Scientist: A phenylalanine sits on one of the target's helices, beside loops carrying acidic and hydrophobic residues. The protein is CheY, a chemotaxis response regulator from Anaerosolibacter, and the binder is a 70-residue helical miniprotein.

The target: MENRDVIIVNDSKFETRILKDILFKLGMNPLISDEYMILRDIKHHRPFMVIVNYILEDSTGDRIIEEIKRKAPKTVCILSSSNLLLMKDFSSSPIDQIMKTPITIDKMKEILKGYLPKKNNQCIKCGKIIQDDFNICPYCGTQLKIRA

The starting binder: MVSALELIIDAYKDYKDNPDLRREFIESLEDLESNYRRSIKVYRDKKNPEKVRENISALRRARKFRKEIS

In silico complex, binder last:
């Protein structure tokens, strides 16, 4: 199965719980890090995505993403914020996308589907994102394709 | 769009009579207040008065609710 590790860097425990729950429900493996440990955790876990909050304790998320991309340029880096941010204000930053929090499960699904490397769908029973070529959901066992 | 503060307020309605969970809600509000204060500093440094005002308003609402449930 493809890499589904998503690291969350957010100093709000409540927002982290919301995002962790949404990611888990969508079939991702959410991992928690912070602005001080993120470079070590990226090296160790090799995630496909990191979601970094703009407002952090000692830094801002765009600066953290610059550091991440220098060490892991293929890692997808999402900048999140409770305020509306515009990509034009970060034009020199290697940010892949901006995300407003709290995010809905439907919006998170659309973001994830845009970056997952294999063609994918959503399981009609359990709601997890699955590879499009599966006949049976690997999470709940529901048959997904009707054979001719 | 629903804010994190509004989600906390809505969730609290179901658990207001449980003192252990009430402490968790208070800690969540303190975390949000800390984030709003840092946001105010960042947006003042960026000279964005609209976002400063938004975060001051959010901070005040979070503090008020935290004191109400404390």
């Amino acid at each position: 199965m493809e890499n589904r590790d998503v690291i969350i860097v957010n100093d709000s425990k409540f927002e982290t719980r919301i995002l962790k729950d949404i990611l888990f429900k969508l079939g991702m493996n959410p991992l928690i890090s912070d602005e001080y440990m993120i470079l070590r955790d990226i090296k160790h876990h090799r995630p496909f995505m990191v979601i970094v909050n703009y407002i952090l304790e000692d830094s801002t998320g765009d600066r953290i993403i610059e550091e991440i991309k220098r060490k892991a340029p293929k890692t997808v880096c999402i900048l999140s914020s409770s305020n509306l941010l515009l990509m034009k204000d970060f034009s020199s930053s290697p940010i892949d996308q901006i995300m407003k929090t709290p995010i809905t499960i439907d919006k998170m699904k659309e973001i994830l589907k845009g970056y997952l490397p294999k063609k994918n769908n959503q399981c009609i029973k359990c709601g997890k994102i699955i590879q499009d070529d599966f006949n049976i959901c690997p999470y709940c066992g529901t048959q997904l394709k009707i054979r001719a | 769009m629903v804010s994190a503060l509004e989600l906390i307020i809505d969730a609290y309605k179901d658990y207001k009579d449980n003192p252990d969970l009430r402490r968790e809600f208070i800690e969540s509000l303190e975390d949000l207040e800390s984030n709003y204060r840092r946001s105010i500093k960042v947006y003042r440094d960026k000279k964005n008065p609209e976002k400063v005002r938004e975060n001051i308003s959010a901070l005040r609402r979070a503090r008020k609710f935290r004191k109400e449930i404390s």

Colleague: All the structures and outcomes here are computed, and none is measured. Each variant is compared with the incumbent, the best design up to that point.

Scientist: What does S3L do, in the binder's opening loop?

Colleague: It ranks far worse. Ser3 only grazes the target's Pro102, and with leucine the prediction finds no reliable binding arrangement. The added bulk may not fit, though so faint a contact explains little.

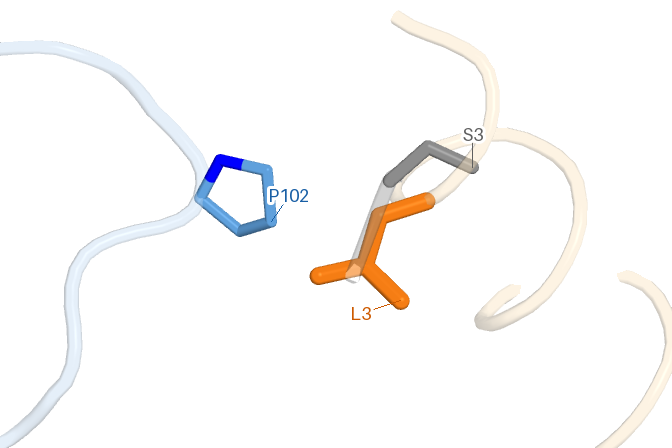
S3L beside the target's Pro102, with the old side chain gray, the new one orange and target residues blue. Dashes in these pictures mark polar contacts in a single prediction; the text follows the consensus of the predictions, so the two can differ.

Scientist: And R38A, in the binder's second helix?

Colleague: That ranks worse. Arg38 forms a salt bridge with the target's Asp11, hydrogen-bonds to the Leu56 backbone and lies against Glu57. Alanine offers neither the charge nor the reach, which may be why its placement becomes uncertain.

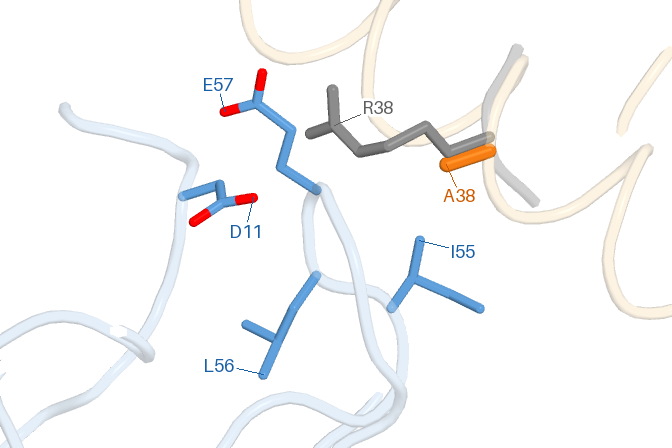
R38A with the target's Asp11, Ile55, Leu56 and Glu57.

Scientist: How about A4S, in the first helix?

Colleague: It ranks better, so Ser4 joins the incumbent. Ala4 rests against the target's Phe14 and Glu15. Serine keeps the Phe14 contact and hydrogen-bonds to Glu15, so the gain probably comes from giving that carboxylate a partner with little added bulk.

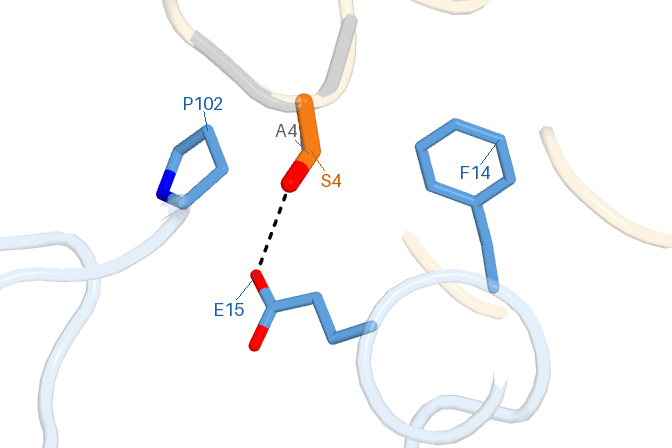
A4S with the target's Phe14, Glu15 and Pro102.

Scientist: What happens with N55H, in the third helix?

Colleague: The variant ranks worse. Histidine hydrogen-bonds to the target's Asn83 just as asparagine does. However, the binder's Lys51 loses its contacts with Asn83 and the Leu84 backbone, and Ser4 leaves Phe14. The larger ring may shift how the binder sits.

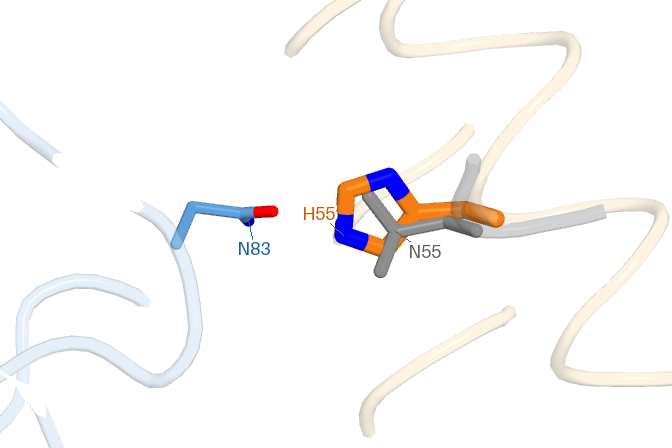
N55H beside the target's Asn83.

Scientist: And N35D, in the second helix?

Colleague: Far worse than the incumbent. Asn35 lies against the target's Ile55, whereas aspartate hydrogen-bonds to Ser12 instead. The binder's Asp31 picks up Lys13, but Leu7 loses Phe14 and Arg38 stops resting on Glu57. A negative charge is plausibly unwelcome near the target's Asp11 and Glu15.

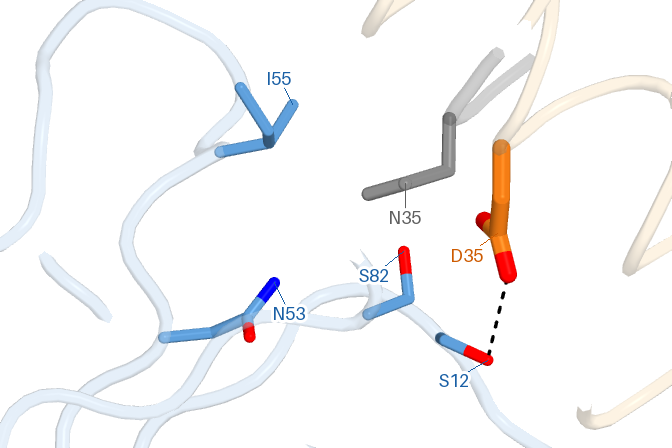
N35D with the target's Ser12, Asn53, Ile55 and Ser82.

Scientist: Back at binder position 55, what about N55A?

Colleague: It ranks worse. The hydrogen bond to the target's Asn83 disappears, and alanine makes no lasting contact. Taken with histidine, this suggests the position needs both a polar group and a suitable shape.

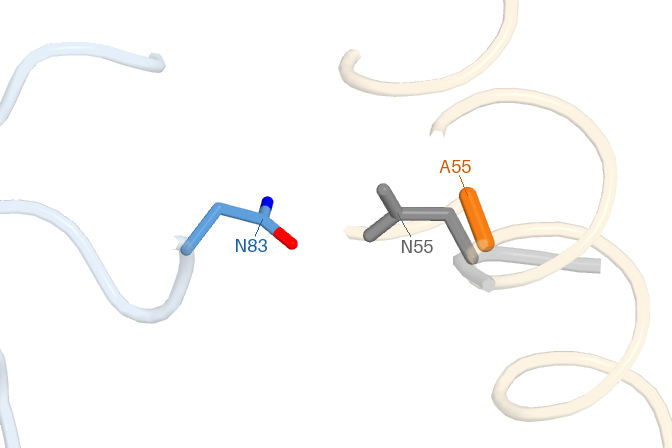
N55A beside the target's Asn83.

Scientist: Where does S28A, in the second helix, land?

Colleague: It ranks about level, so Ser28 stays. Serine only brushes the target's Phe14, while alanine settles against it. The binder's Asp31 also gains hydrogen bonds to Ser12 and the Phe14 backbone. Extra contacts evidently don't guarantee a better rank.

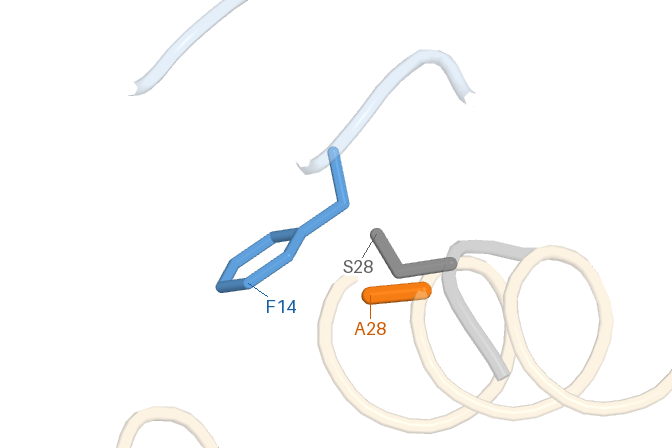
S28A beside the target's Phe14.

Scientist: And D31A, a turn along that helix?

Colleague: This variant ranks worse. Asp31 hardly reaches the target's Lys13, and alanine has no persistent contact. The binder's Phe25 now meets Phe14, but Ser4 and Leu7 lose it. Perhaps the aspartate helps orient the binder through attraction to that lysine.

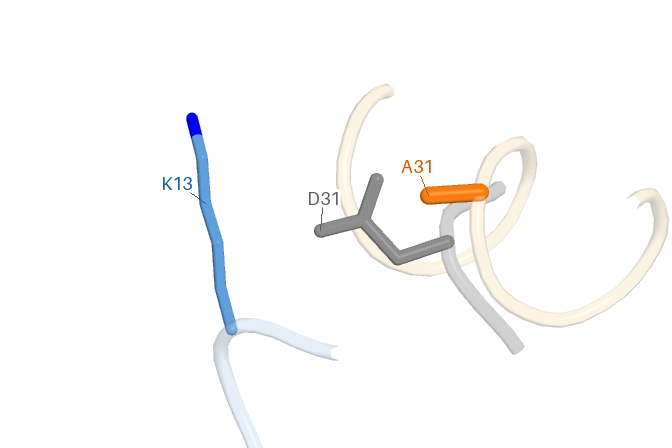
D31A beside the target's Lys13.

Scientist: What comes of I8K, in the first helix?

Colleague: It ranks far worse. Ile8 sits against the target's Phe14, and the lysine variant has no dependable docked structure. Trading a branched hydrocarbon for a flexible, charged chain likely spoils the nonpolar surface around that ring.

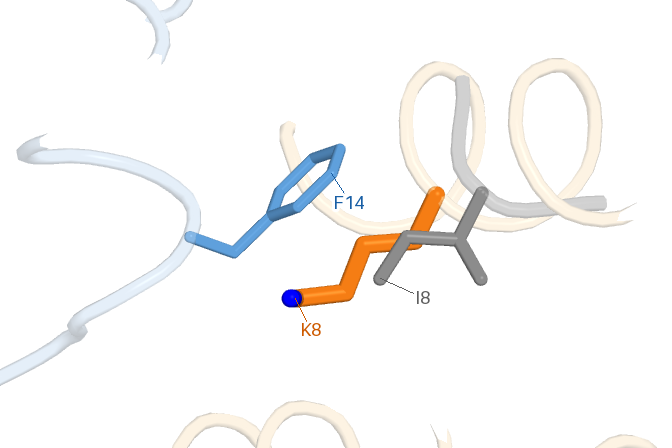
I8K beside the target's Phe14.

Scientist: How does Y43L, in the second helix, fare?

Colleague: Its rank is far worse. The binder's Tyr43 leans on the target's Tyr54, and with leucine the complex cannot be modelled with confidence. Leucine is hydrophobic too, so tyrosine's flat ring, reach or hydroxyl may be what matters.

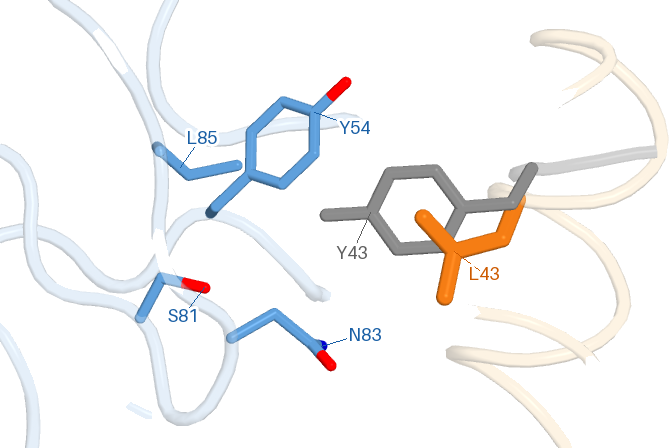
Y43L with the target's Tyr54, Ser81, Asn83 and Leu85.

Scientist: And S4G, in the first helix?

Colleague: Glycine ranks far worse. Ser4 touches the target's Phe14 and hydrogen-bonds to Glu15, and without a side chain no convincing placement emerges. Alanine is tolerated here, so the missing hydrogen bond is unlikely to be the whole cause. Glycine also gives up packing and tends to loosen helices.

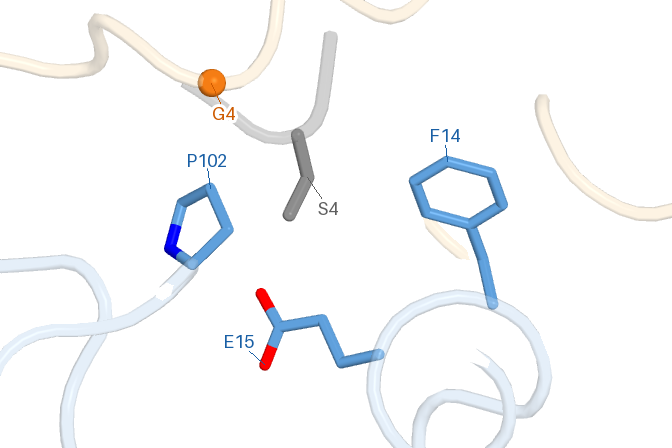
S4G laid onto the earlier design's pose, with the target's Phe14, Glu15 and Pro102.

Scientist: What about S39A, in the second helix?

Colleague: It ranks better, and Ala39 is carried forward. Both residues rest on the target's Ile55, so the contacts don't explain the gain. Alanine may simply suit a nonpolar neighbor better than serine does, and it generally favors helices.

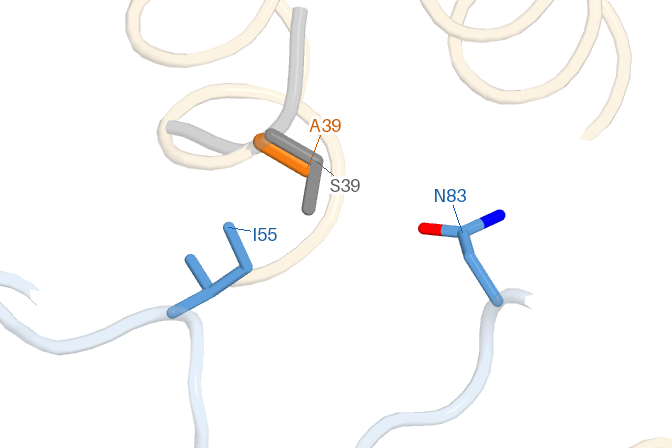
S39A with the target's Ile55 and Asn83.

Scientist: Returning to binder position 35, what does N35R do?

Colleague: It ranks far better and becomes the incumbent. Arginine keeps asparagine's contact with the target's Ile55, adds a hydrogen bond to Asn10 and forms salt bridges with Asp11 and Glu15. Elsewhere, the binder's Ser4, Asp31 and Arg38 settle against Glu15, Ser12 and Leu56 respectively, while Ser28 moves off Phe14. A long, positive side chain seems to complement this acidic patch, which also fits aspartate's poor showing.

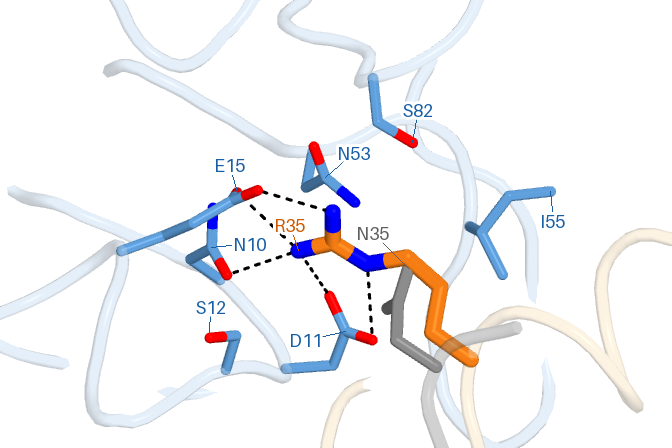
N35R with the target's Asn10, Asp11, Ser12, Glu15, Asn53, Ile55 and Ser82.

Scientist: And M1Q, at the binder's amino terminus?

Colleague: The rank is essentially unchanged, and Met1 stays. Methionine lies against the target's Lys100, which glutamine merely skims. That contact appears to contribute little.

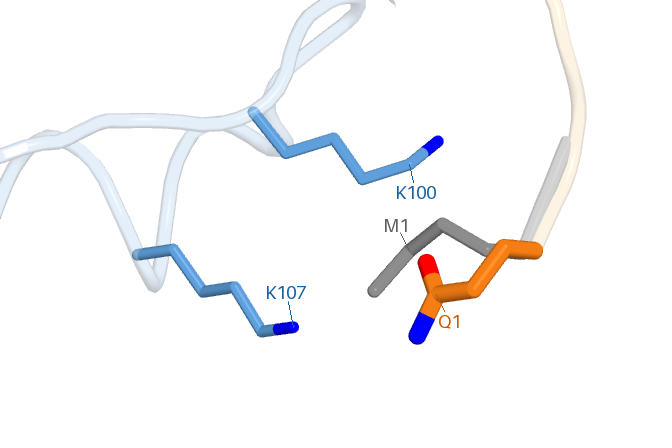
M1Q with the target's Lys100 and Lys107.

Scientist: What about R35Y, in the second helix?

Colleague: That swap ranks far worse. Tyrosine keeps the target's Ile55 and hydrogen-bonds to Asn53 and Ser82, but gives up the bond to Asn10 and the salt bridges to Asp11 and Glu15. The binder's Asp31 gains Lys13, while Arg38 loses its salt bridge to Glu57 and Ser4 packs less against Glu15. Size and neutral hydrogen bonds apparently cannot replace the positive charge.

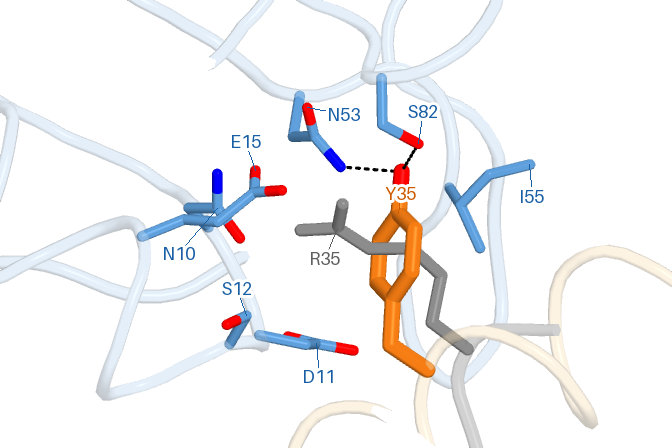
R35Y with the target's Asn10, Asp11, Ser12, Glu15, Asn53, Ile55 and Ser82.

Scientist: And K46E, further along that helix?

Colleague: It ranks much the same, so Lys46 remains. Lysine scarcely meets the target's Tyr54, whereas glutamate hydrogen-bonds to it. A bond at the interface's edge may gain little over bonding to water.

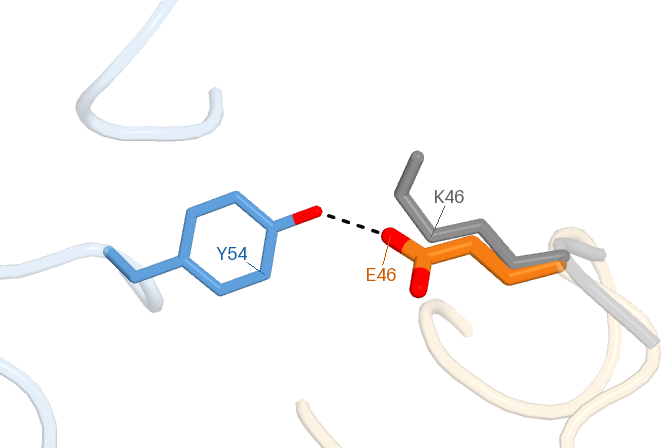
K46E beside the target's Tyr54.

Scientist: Which design comes out best overall?

Colleague: The one combining A4S, S39A and N35R. It ranks far better than the start, and its interface is confidently predicted.

Its sequence: MVSSLELIIDAYKDYKDNPDLRREFIESLEDLESRYRRAIKVYRDKKNPEKVRENISALRRARKFRKEIS

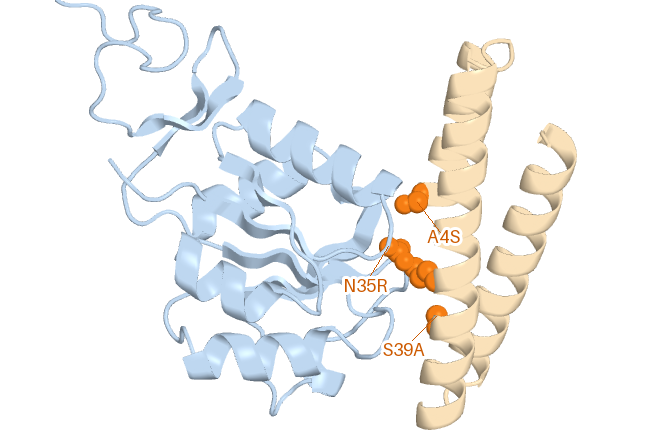
The final complex, with the target pale blue, the binder pale orange and side chains that differ from the start as orange spheres.

Scientist: So what does this target want from a binder?

Colleague: The predictions favor arginines at binder positions 35 and 38, facing the target's acidic Asp11, Glu15 and Glu57. Around the target's Phe14, they favor the binder's nonpolar Leu7 and Ile8, with a small Ser4 that can bond to Glu15. The target's Tyr54 and Ile55 are covered by the binder's Ala39, Val42 and aromatic Tyr43. Polar contacts complete the modelled interface, with the binder's Asn55 and Lys51 at Asn83, Asp31 near Lys13, and Glu24 paired with Arg17.

On the binder, the predictions argue against aspartate or tyrosine at 35, lysine at 8, glycine at 4, leucine at 3 or 43, and histidine at 55. They also disfavor trimming Asp31, Arg38 or Asn55 to alanine. The swaps at 1, 28 and 46 make little difference, so matching charge and shape at the central positions appears to count for more than adding contacts at the edges.